Side-chain replacements in a nanobody against ribosomal protein L23a

The target is ribosomal protein L23a from Boreoeutheria, or possibly one domain of it, and the binder is a nanobody (VHH). Every structure here is a computed model, and every binding outcome is a prediction from those models, not a measurement.

Target sequence: MKKIEDNNTLVFIVDVKANKHQIKQTVKKLYDIDVAKVNTLIRPDGEKKAYVQLAPDYDALDVANKIGII

Starting design: DVQLVESGGGLVQAGGSLRVSCAASGRTSGLETMGWFRQAPGKEREFVAAINLIVITTYYADSVKGRFTISRDSAKNTVYLQMNSLKPEDTAVYYCAAIYDPTTLRRGSSEEYNYWGQGTQVTVSS

Predicted starting complex, target first:
Amino acid sequence: MKKIEDNNTLVFIVDVKANKHQIKQTVKKLYDIDVAKVNTLIRPDGEKKAYVQLAPDYDALDVANKIGII
Amino acid sequence: DVQLVESGGGLVQAGGSLRVSCAASGRTSGLETMGWFRQAPGKEREFVAAINLIVITTYYADSVKGRFTISRDSAKNTVYLQMNSLKPEDTAVYYCAAIYDPTTLRRGSSEEYNYWGQGTQVTVSS
């Protein structure tokens, strides 16, 4: 699973019932970061992924290393 | 309100495995985190494991890493703790706990959990 995408974005597995607002707020609180944008995708197997673009002040690689999701 | 009911506790020999379950019912849509704590006689309640139900991430106490696995079945509002390689030191009452208010993120602190189950006894004999 690719945990970092282009454009300063982290990828998370999320609950399929979670909406973008819940995901944004949870990520902000869990990792103490600002989130610019959230997009979601449900895979054919029913797994939901969230693509969480960080605010320009945050670097996805630095955050991923800090929180251990490399 | 939310009710938490644990099951699956019992007696097991050292080195064995056991799975405990926690079923949540009631107003479950606001649950953010579910977890497990344990308390041995005469000791303080200690954190075991937790799972965030929105952004699917897991957390473990150092003493159980590699041996215990927390997981969930969102269709049944149920969280499981698979306990492998059990030791006599794992003997305790295991409590399921939950955080309802999403503004709180201290997963290892019992003070952050607003709902608790009644507990299920796990006894590991040598």
């Amino acid at each position: 699973m690719k945990k970092i995408e282009d454009n300063n974005t982290l990828v998370f597995i999320v609950d399929v019932k979670a909406n973008k607002h819940q995901i944004k707020q949870t990520v902000k609180k869990l990792y103490d970061i600002d989130v610019a944008k959230v997009n979601t995708l449900i895979r054919p197997d029913g797994e939901k992924k969230a693509y969480v673009q960080l605010a320009p002040d945050y670097d996805a690689l630095d955050v991923a290393n800090k929180i251990g999701i490399i | 309100d939310v009710q938490l009911v644990e099951s699956g506790g019992g007696l097991v020999q050292a080195g064995g495995s056991l799975r405990v379950s926690c079923a949540a019912s009631g107003r479950t849509s606001g649950l953010e985190t579910m977890g497990w704590f344990r308390q041995a006689p005469g000791k303080e309640r200690e954190f075991v494991a937790a799972i965030n139900l929105i952004v699917i991430t897991t957390y473990y106490a150092d003493s159980v890493k590699g041996r215990f696995t927390i997981s969930r079945d969102s269709a049944k509002n149920t969280v499981y703790l698979q306990m492998n390689s059990l030791k006599p030191e794992d003997t305790a009452v295991y409590y399921c706990a939950a955080i309802y208010d999403p503004t709180t993120l201290r997963r290892g602190s019992s003070e952050e959990y607003n709902y608790w189950g009644q507990g299920t006894q796990v006894t590991v004999s040598s």

Residues are numbered sequentially along each chain, not by an antibody scheme. The starting design sits across a strand, a loop and a helix of the target. In the binder's CDR2, Ile54 and Ile56 form backbone hydrogen bonds with target Asp15 and Ile13, respectively. Ile54 also rests against the target helix at Gln22, Ile23 and Thr26, while Val55 meets target Phe12, Thr26 and Leu30. The binder's framework Arg72 makes a salt bridge with target Asp15. From CDR3, Pro102 hydrogen-bonds through its backbone to target Lys29, and Leu105 lies against target Lys29 and Leu30.

Each variant is made from, and compared with, the working design, meaning the best design so far. All replacements are in the binder.

1. With isoleucine in place of Val55, affinity is estimated to be close to that of the working design. The larger side chain meets the same target residues, Phe12, Thr26 and Leu30, so this mostly nonpolar patch appears to accept an extra carbon without rewarding it. Binder Ile56 loses its backbone hydrogen bond, and Arg72 loses some contact with target Asp15. Val55 stays.

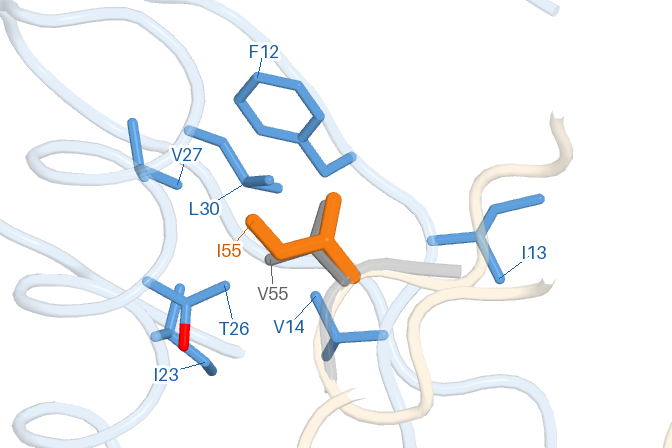
Isoleucine in place of Val55 near target Phe12, Thr26 and Leu30, with the old side chain gray, the new one orange and target residues blue. The close-ups each come from a single predicted structure, whose polar contacts are dashed; the text goes by what most predictions agree on, which may be fewer bonds.

2. When serine is introduced in place of Ile54 and aspartate in place of Thr103, predicted binding declines sharply. The variant cannot be placed reliably on the target. Serine probably lacks the bulk to cover target Gln22, Ile23 and Thr26, but the new charge at 103, where threonine only grazed target Lys29, may also contribute. Neither is kept.

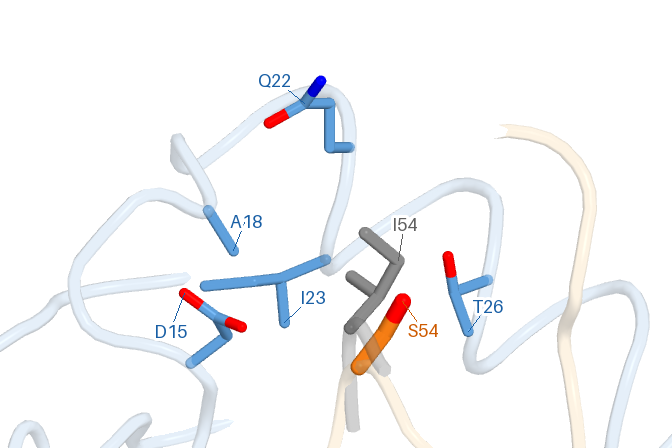
Serine in place of Ile54, with target Gln22, Ile23 and Thr26.

3. Once asparagine is in place of Leu105, affinity is expected to be about unchanged. Leucine lay against target Lys29 and Leu30, whereas the polar asparagine only brushes them. That packing seems to contribute little, and the working design stands.

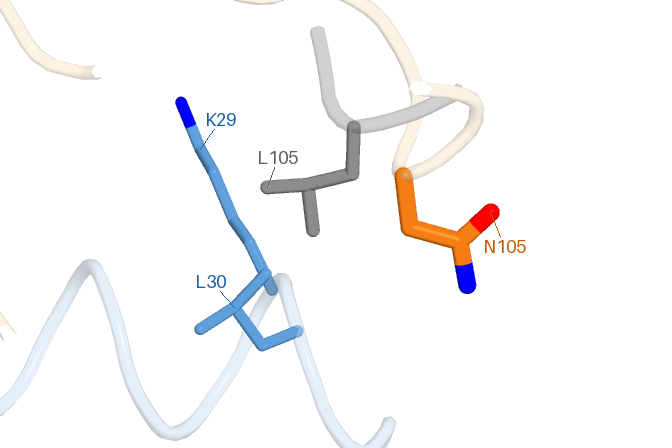
Asparagine in place of Leu105, with target Lys29 and Leu30.

4. The variant with lysine in place of Val55 and threonine in place of Ile56 has a far lower estimated affinity. No dependable complex emerges. Lysine would bring a charge to target Phe12 and Leu30, and threonine would put a hydroxyl where isoleucine covered target Ile13, Val14 and Asp15. Either could be costly, and both are dropped.

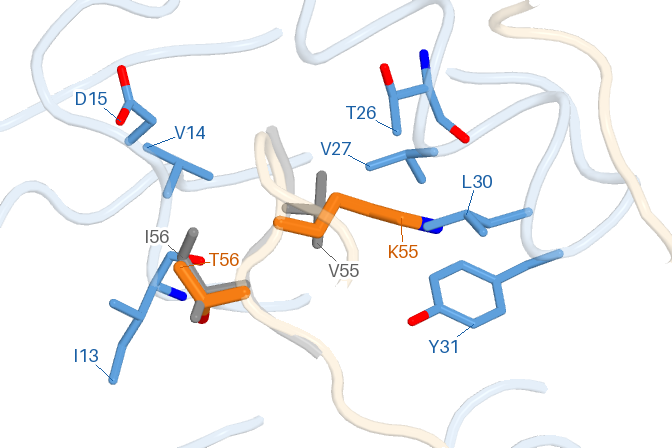
Lysine in place of Val55 and threonine in place of Ile56, laid onto the working design's pose near target Ile13, Thr26 and Leu30.

5. When tryptophan goes in place of Ile54, valine in place of Ile56 and phenylalanine in place of Tyr59, modeled binding falls steeply. The variant's position on the target is uncertain. Tyr59 had only slight contact with target Leu30, so a bulky ring in isoleucine's spot against the helix is a likelier cause, though it is not tested alone. None is retained.

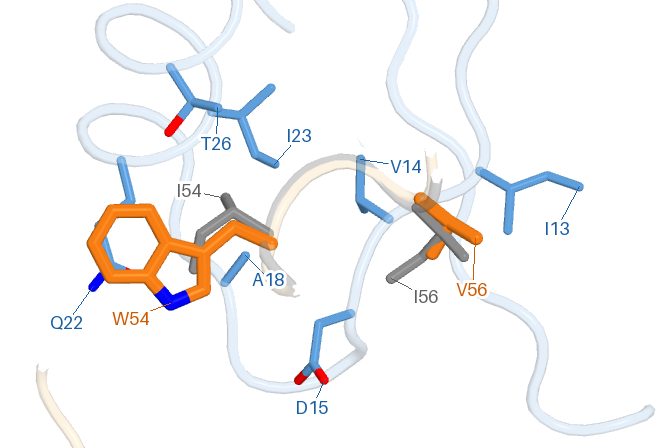
Tryptophan in place of Ile54 and valine in place of Ile56, with target Ile13, Asp15, Ile23 and Thr26.

6. With tyrosine in place of Leu53 and arginine in place of Tyr59, predicted affinity stays much the same. Position 53 skims target Asp15 before and after, arginine gives up the faint contact with target Leu30, and binder Arg72 loses some contact with Asp15. Both replaced positions appear peripheral, and the working design is unchanged.

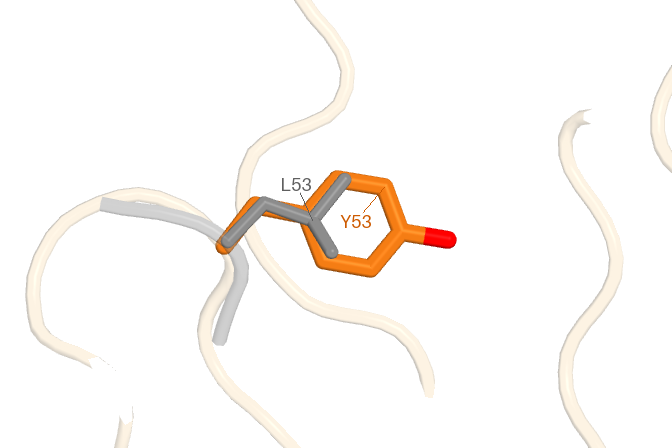
Tyrosine in place of Leu53, with no target residue near enough to draw.

7. The variant with serine in place of Ile99, serine in place of Thr103 and proline in place of Leu105 has a higher estimated affinity. Position 99 remains away from the target, Ser103 brushes target Lys29 and Leu30, and Pro105 keeps only a light touch on Leu30.

The gains lie elsewhere. Binder Glu32 in CDR1 now hydrogen-bonds to target Thr26, and Pro102 trades its hydrogen bond for packing against target Thr26 and Lys29. Proline restricts the backbone and may reshape CDR3, but no single replacement can be credited. All three enter the working design.

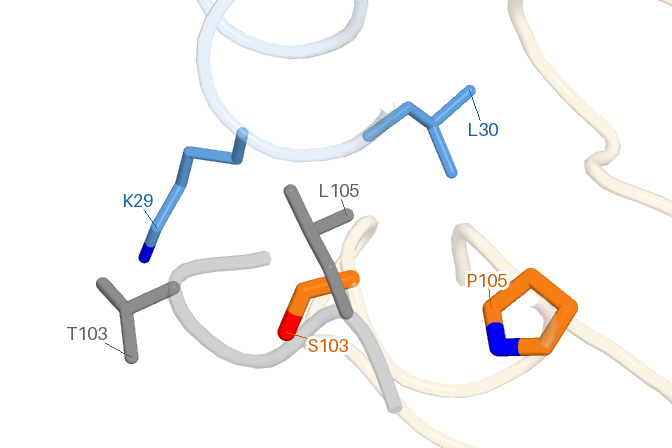
Proline in place of Leu105 and serine in place of Thr103 near target Lys29 and Leu30, with the old binder laid onto the new pose.

8. When leucine is introduced in place of Ile54, predicted binding declines. The backbone hydrogen bond to target Asp15 survives, as do contacts with Gln22 and Thr26, but the side chain leaves target Ile23 for Ala18. Leucine is the same size as isoleucine and branches farther from the backbone, so shape appears to matter beyond hydrophobicity. Ile54 stays.

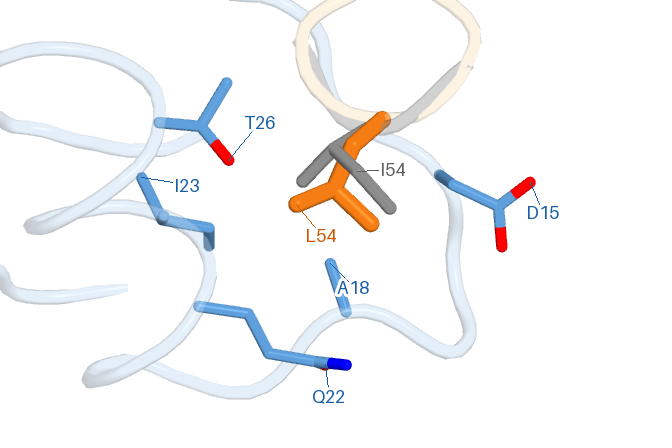
Leucine in place of Ile54, with target Ala18, Gln22, Ile23 and Thr26.

9. Once glutamine is in place of Thr57 and isoleucine in place of Thr104, expected affinity is essentially unchanged. Threonine 57 only grazed target Leu30 and Tyr31, and the longer glutamine forms a hydrogen bond to Tyr31. Position 104 makes no lasting contact either way, while binder Ile54 loses touch with target Gln22. The added bond brings no evident net gain, and neither replacement is kept.

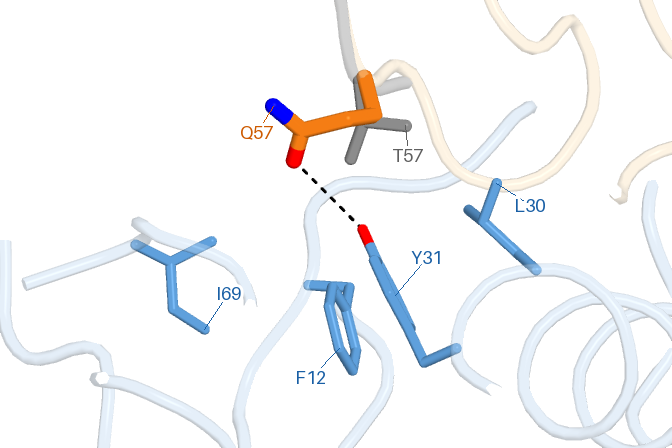
Glutamine in place of Thr57, with target Leu30 and Tyr31.

10. With tyrosine in place of Ile54, affinity is estimated to be lower than the working design's. The backbone still bonds to target Asp15, but the ring lies against target Ala18 and Gln22, abandoning both Ile23 and Thr26. As with leucine, the side chain seems unable to sit where isoleucine does on the helix. Ile54 remains.

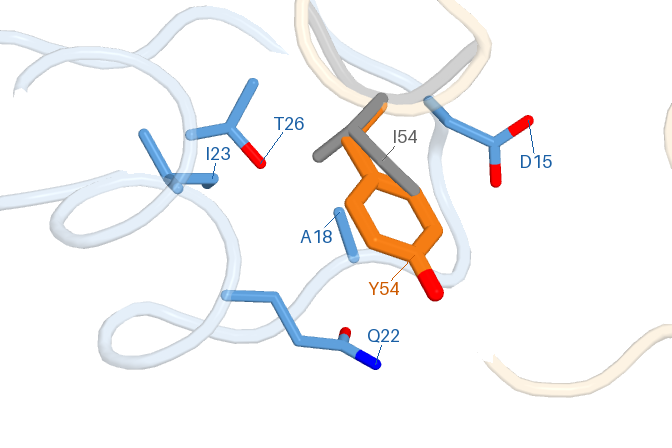
Tyrosine in place of Ile54, with target Ala18, Gln22, Ile23 and Thr26.

11. When valine goes in place of Ile56 and glycine in place of Pro102, modeled binding holds steady. Valine, also nonpolar and beta-branched, preserves the backbone bond to target Ile13 and lies against Ile13 and Val14 instead of Val14 and Asp15. Glycine gives up proline's packing against target Thr26 and Lys29. Meanwhile binder Ser103 settles against Lys29, and Glu32 exchanges its bond to Thr26 for a salt bridge with Lys29. These shifts may cancel out, and the working design stands.

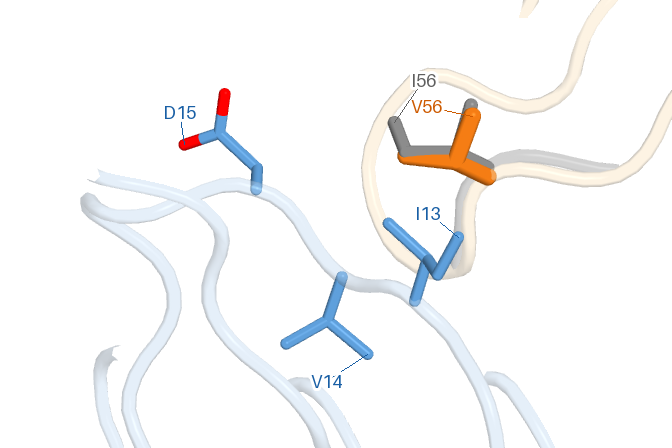
Valine in place of Ile56, with target Ile13, Val14 and Asp15.

12. Once serine is in place of Asn52, tryptophan in place of Ile54 and arginine in place of Pro105, affinity is predicted to be much lower. Tryptophan keeps the backbone bond but lies along target Asp15, Lys17, Ala18 and Gln22, away from Ile23 and Thr26. Positions 52 and 105 shed only faint contacts. Binder Val55 gains contact with target Leu30, and Ser74 a hydrogen bond to target Asp15, without making up the loss. The resemblance to tyrosine at 54 points to tryptophan, though the other replacements may share the cost. All are dropped.

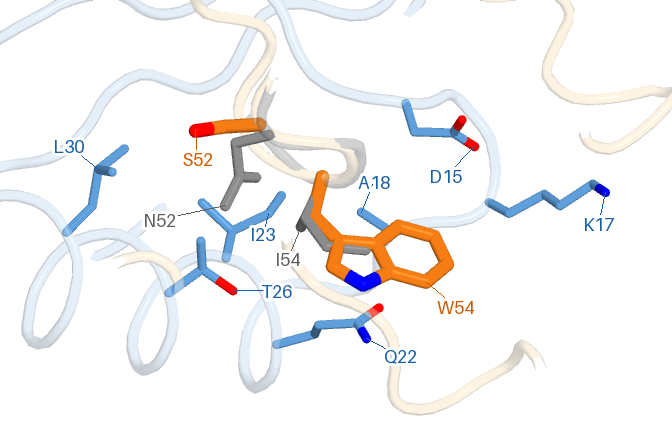
Tryptophan in place of Ile54 and serine in place of Asn52, with target Lys17, Ala18, Gln22, Thr26 and Leu30.

13. The variant with valine in place of Ile54 and aspartate in place of Ile56 has a far lower estimated affinity. The model offers no trustworthy placement. Valine shortens the side chain facing the target helix, and aspartate would set a negative charge beside target Val14 and the like-charged Asp15. Their effects cannot be separated, and both isoleucines stay.

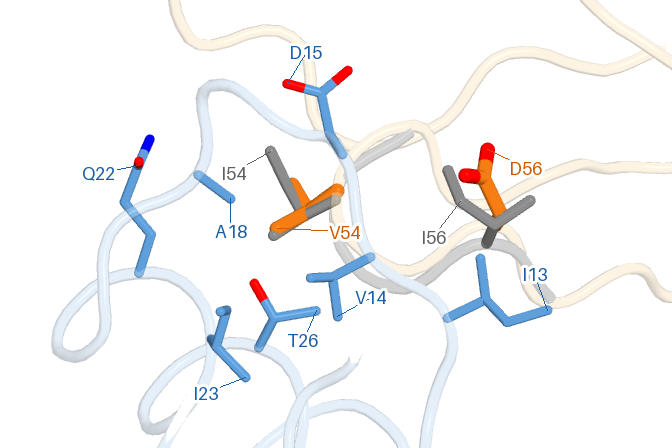
Valine in place of Ile54 and aspartate in place of Ile56, laid onto the working design's pose near target Val14, Asp15 and Ile23.

14. When tryptophan is introduced in place of Glu32, serine in place of Asn52 and histidine in place of Tyr59, predicted binding weakens. Tryptophan leans on target Thr26 without glutamate's hydrogen bond, and binder Pro102 loses its own contact with Thr26. Positions 52 and 59 give up only marginal contacts. The disturbance around Thr26 is a plausible but unproven cause, and none of the three is kept.

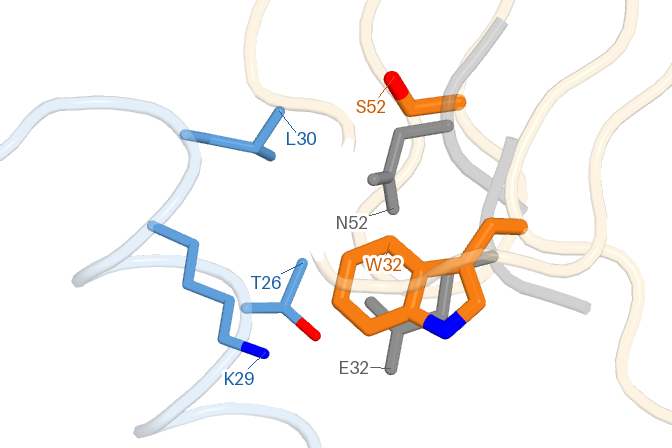
Tryptophan in place of Glu32 and serine in place of Asn52, with target Thr26, Lys29 and Leu30.

15. With leucine in place of Tyr59, expected affinity is about the same. Tyrosine only skimmed target Leu30 and Tyr31, and leucine makes no consistent contact, which suggests that the ring adds little. The working design keeps Tyr59.

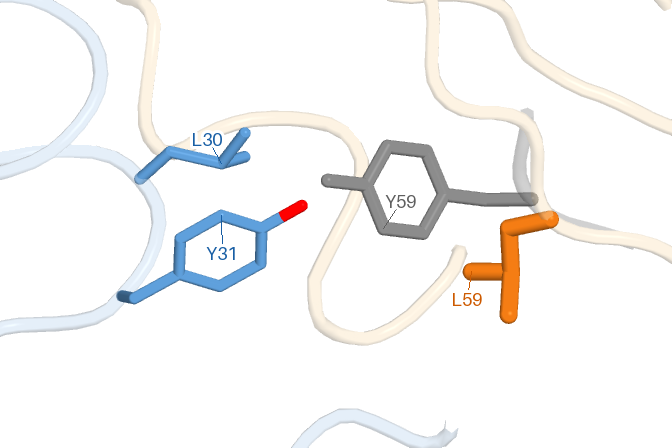
Leucine in place of Tyr59, with target Leu30 and Tyr31.

16. The variant with aspartate in place of Gly30 and alanine in place of Thr33 has a higher estimated affinity. Neither CDR1 position is in steady contact with the target before or after, so their own contacts do not explain the result. Binder Val55 gains contact with target Leu30, and framework Ser74 hydrogen-bonds to target Asp15, perhaps through a small shift in seating. Both replacements are carried forward.

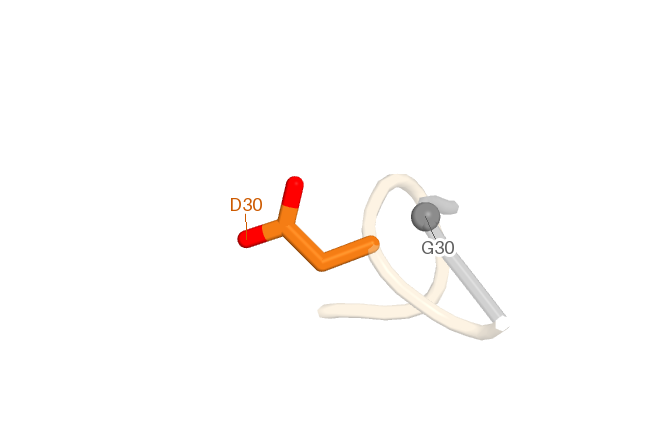
Aspartate in place of Gly30, with no target residue near enough to draw.

17. When threonine is introduced in place of Ser103, restoring the original residue, predicted binding improves. In the working design, serine hydrogen-bonds to the backbone of target Lys29. Threonine instead nestles against Lys29 and Leu30, probably helped by its extra methyl group. Binder Arg106 also reaches target Leu30, and Ser74 adds a backbone hydrogen bond to target Lys17, although Val55 loses Leu30. Since threonine only grazed the target in the starting design, its value seems to depend on its surroundings. It joins the working design.

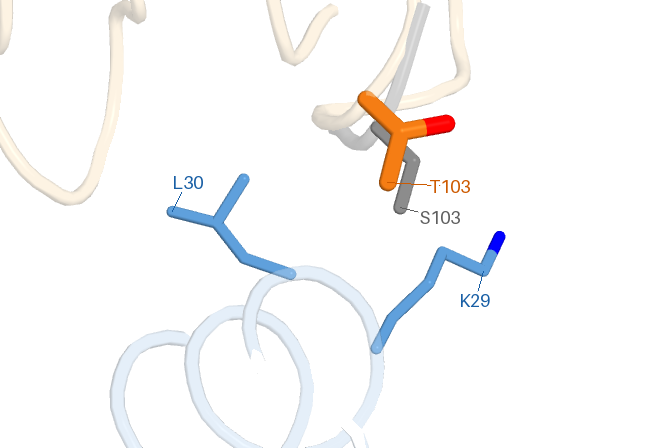
Threonine in place of Ser103, with target Lys29 and Leu30.

18. Once glutamine is in place of Val55, affinity is predicted to be much lower. Valine sat against target Phe12 and Thr26, while this variant finds no reliable position. A longer, polar side chain probably suits this nonpolar patch poorly, consistent with the results for isoleucine and for the lysine-containing variant. Val55 stays.

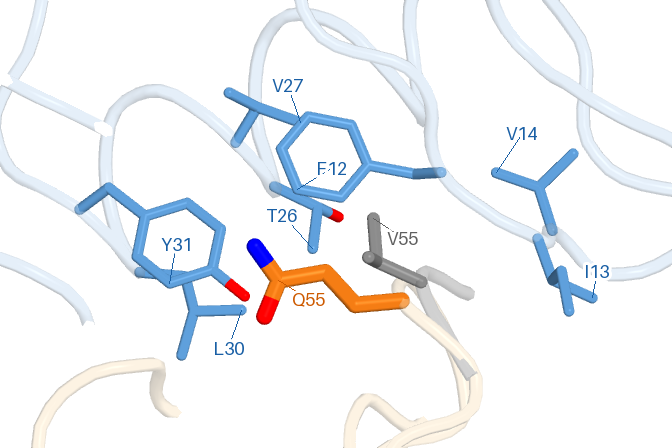
Glutamine in place of Val55, laid onto the working design's pose near target Phe12, Thr26 and Leu30.

The best design overall is variant 17, which has a confidently modeled interface and is predicted to bind far better than the starting design. It differs from the start by Asp30, Ala33, Ser99 and Pro105.

Final design: DVQLVESGGGLVQAGGSLRVSCAASGRTSDLEAMGWFRQAPGKEREFVAAINLIVITTYYADSVKGRFTISRDSAKNTVYLQMNSLKPEDTAVYYCAASYDPTTPRRGSSEEYNYWGQGTQVTVSS

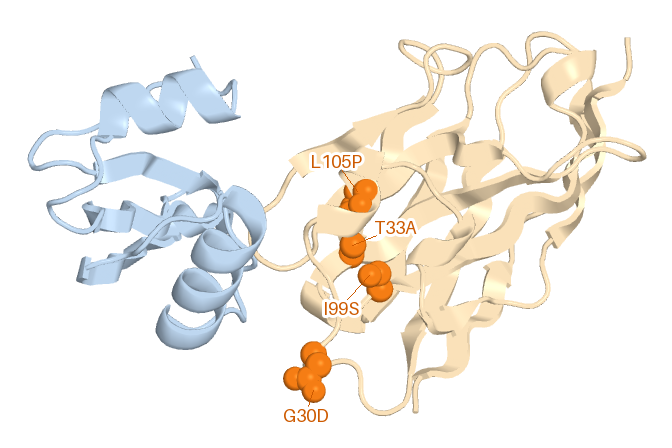
The whole final complex, with the target pale blue, the binder pale orange and side chains that differ from the start shown as orange spheres.

For this target, the predictions favor a compact, nonpolar, beta-branched core at binder positions 54 to 56, with backbone hydrogen bonds to target Asp15 and Ile13. Position 54 does best with isoleucine, which reaches target Ile23 and Thr26. Position 55 takes valine or isoleucine against target Phe12, and position 56 takes isoleucine or, in one combination, valine.

Around this core, the favored arrangement has binder Arg72 and Ser74 as polar partners for target Asp15, and Glu32 hydrogen-bonded to target Thr26. Binder Pro102, Thr103 and Arg106 cover the helix around target Lys29 and Leu30, with threonine preferred to serine at 103. Binder positions 53, 57, 59 and 104 appear tolerant, and replacements with little direct contact can help, possibly by adjusting the loops. The predictions argue against leucine or aromatic rings at 54, polar or charged side chains at 55 and, on evidence from combined replacements only, smaller residues at 54 or polar ones at 56.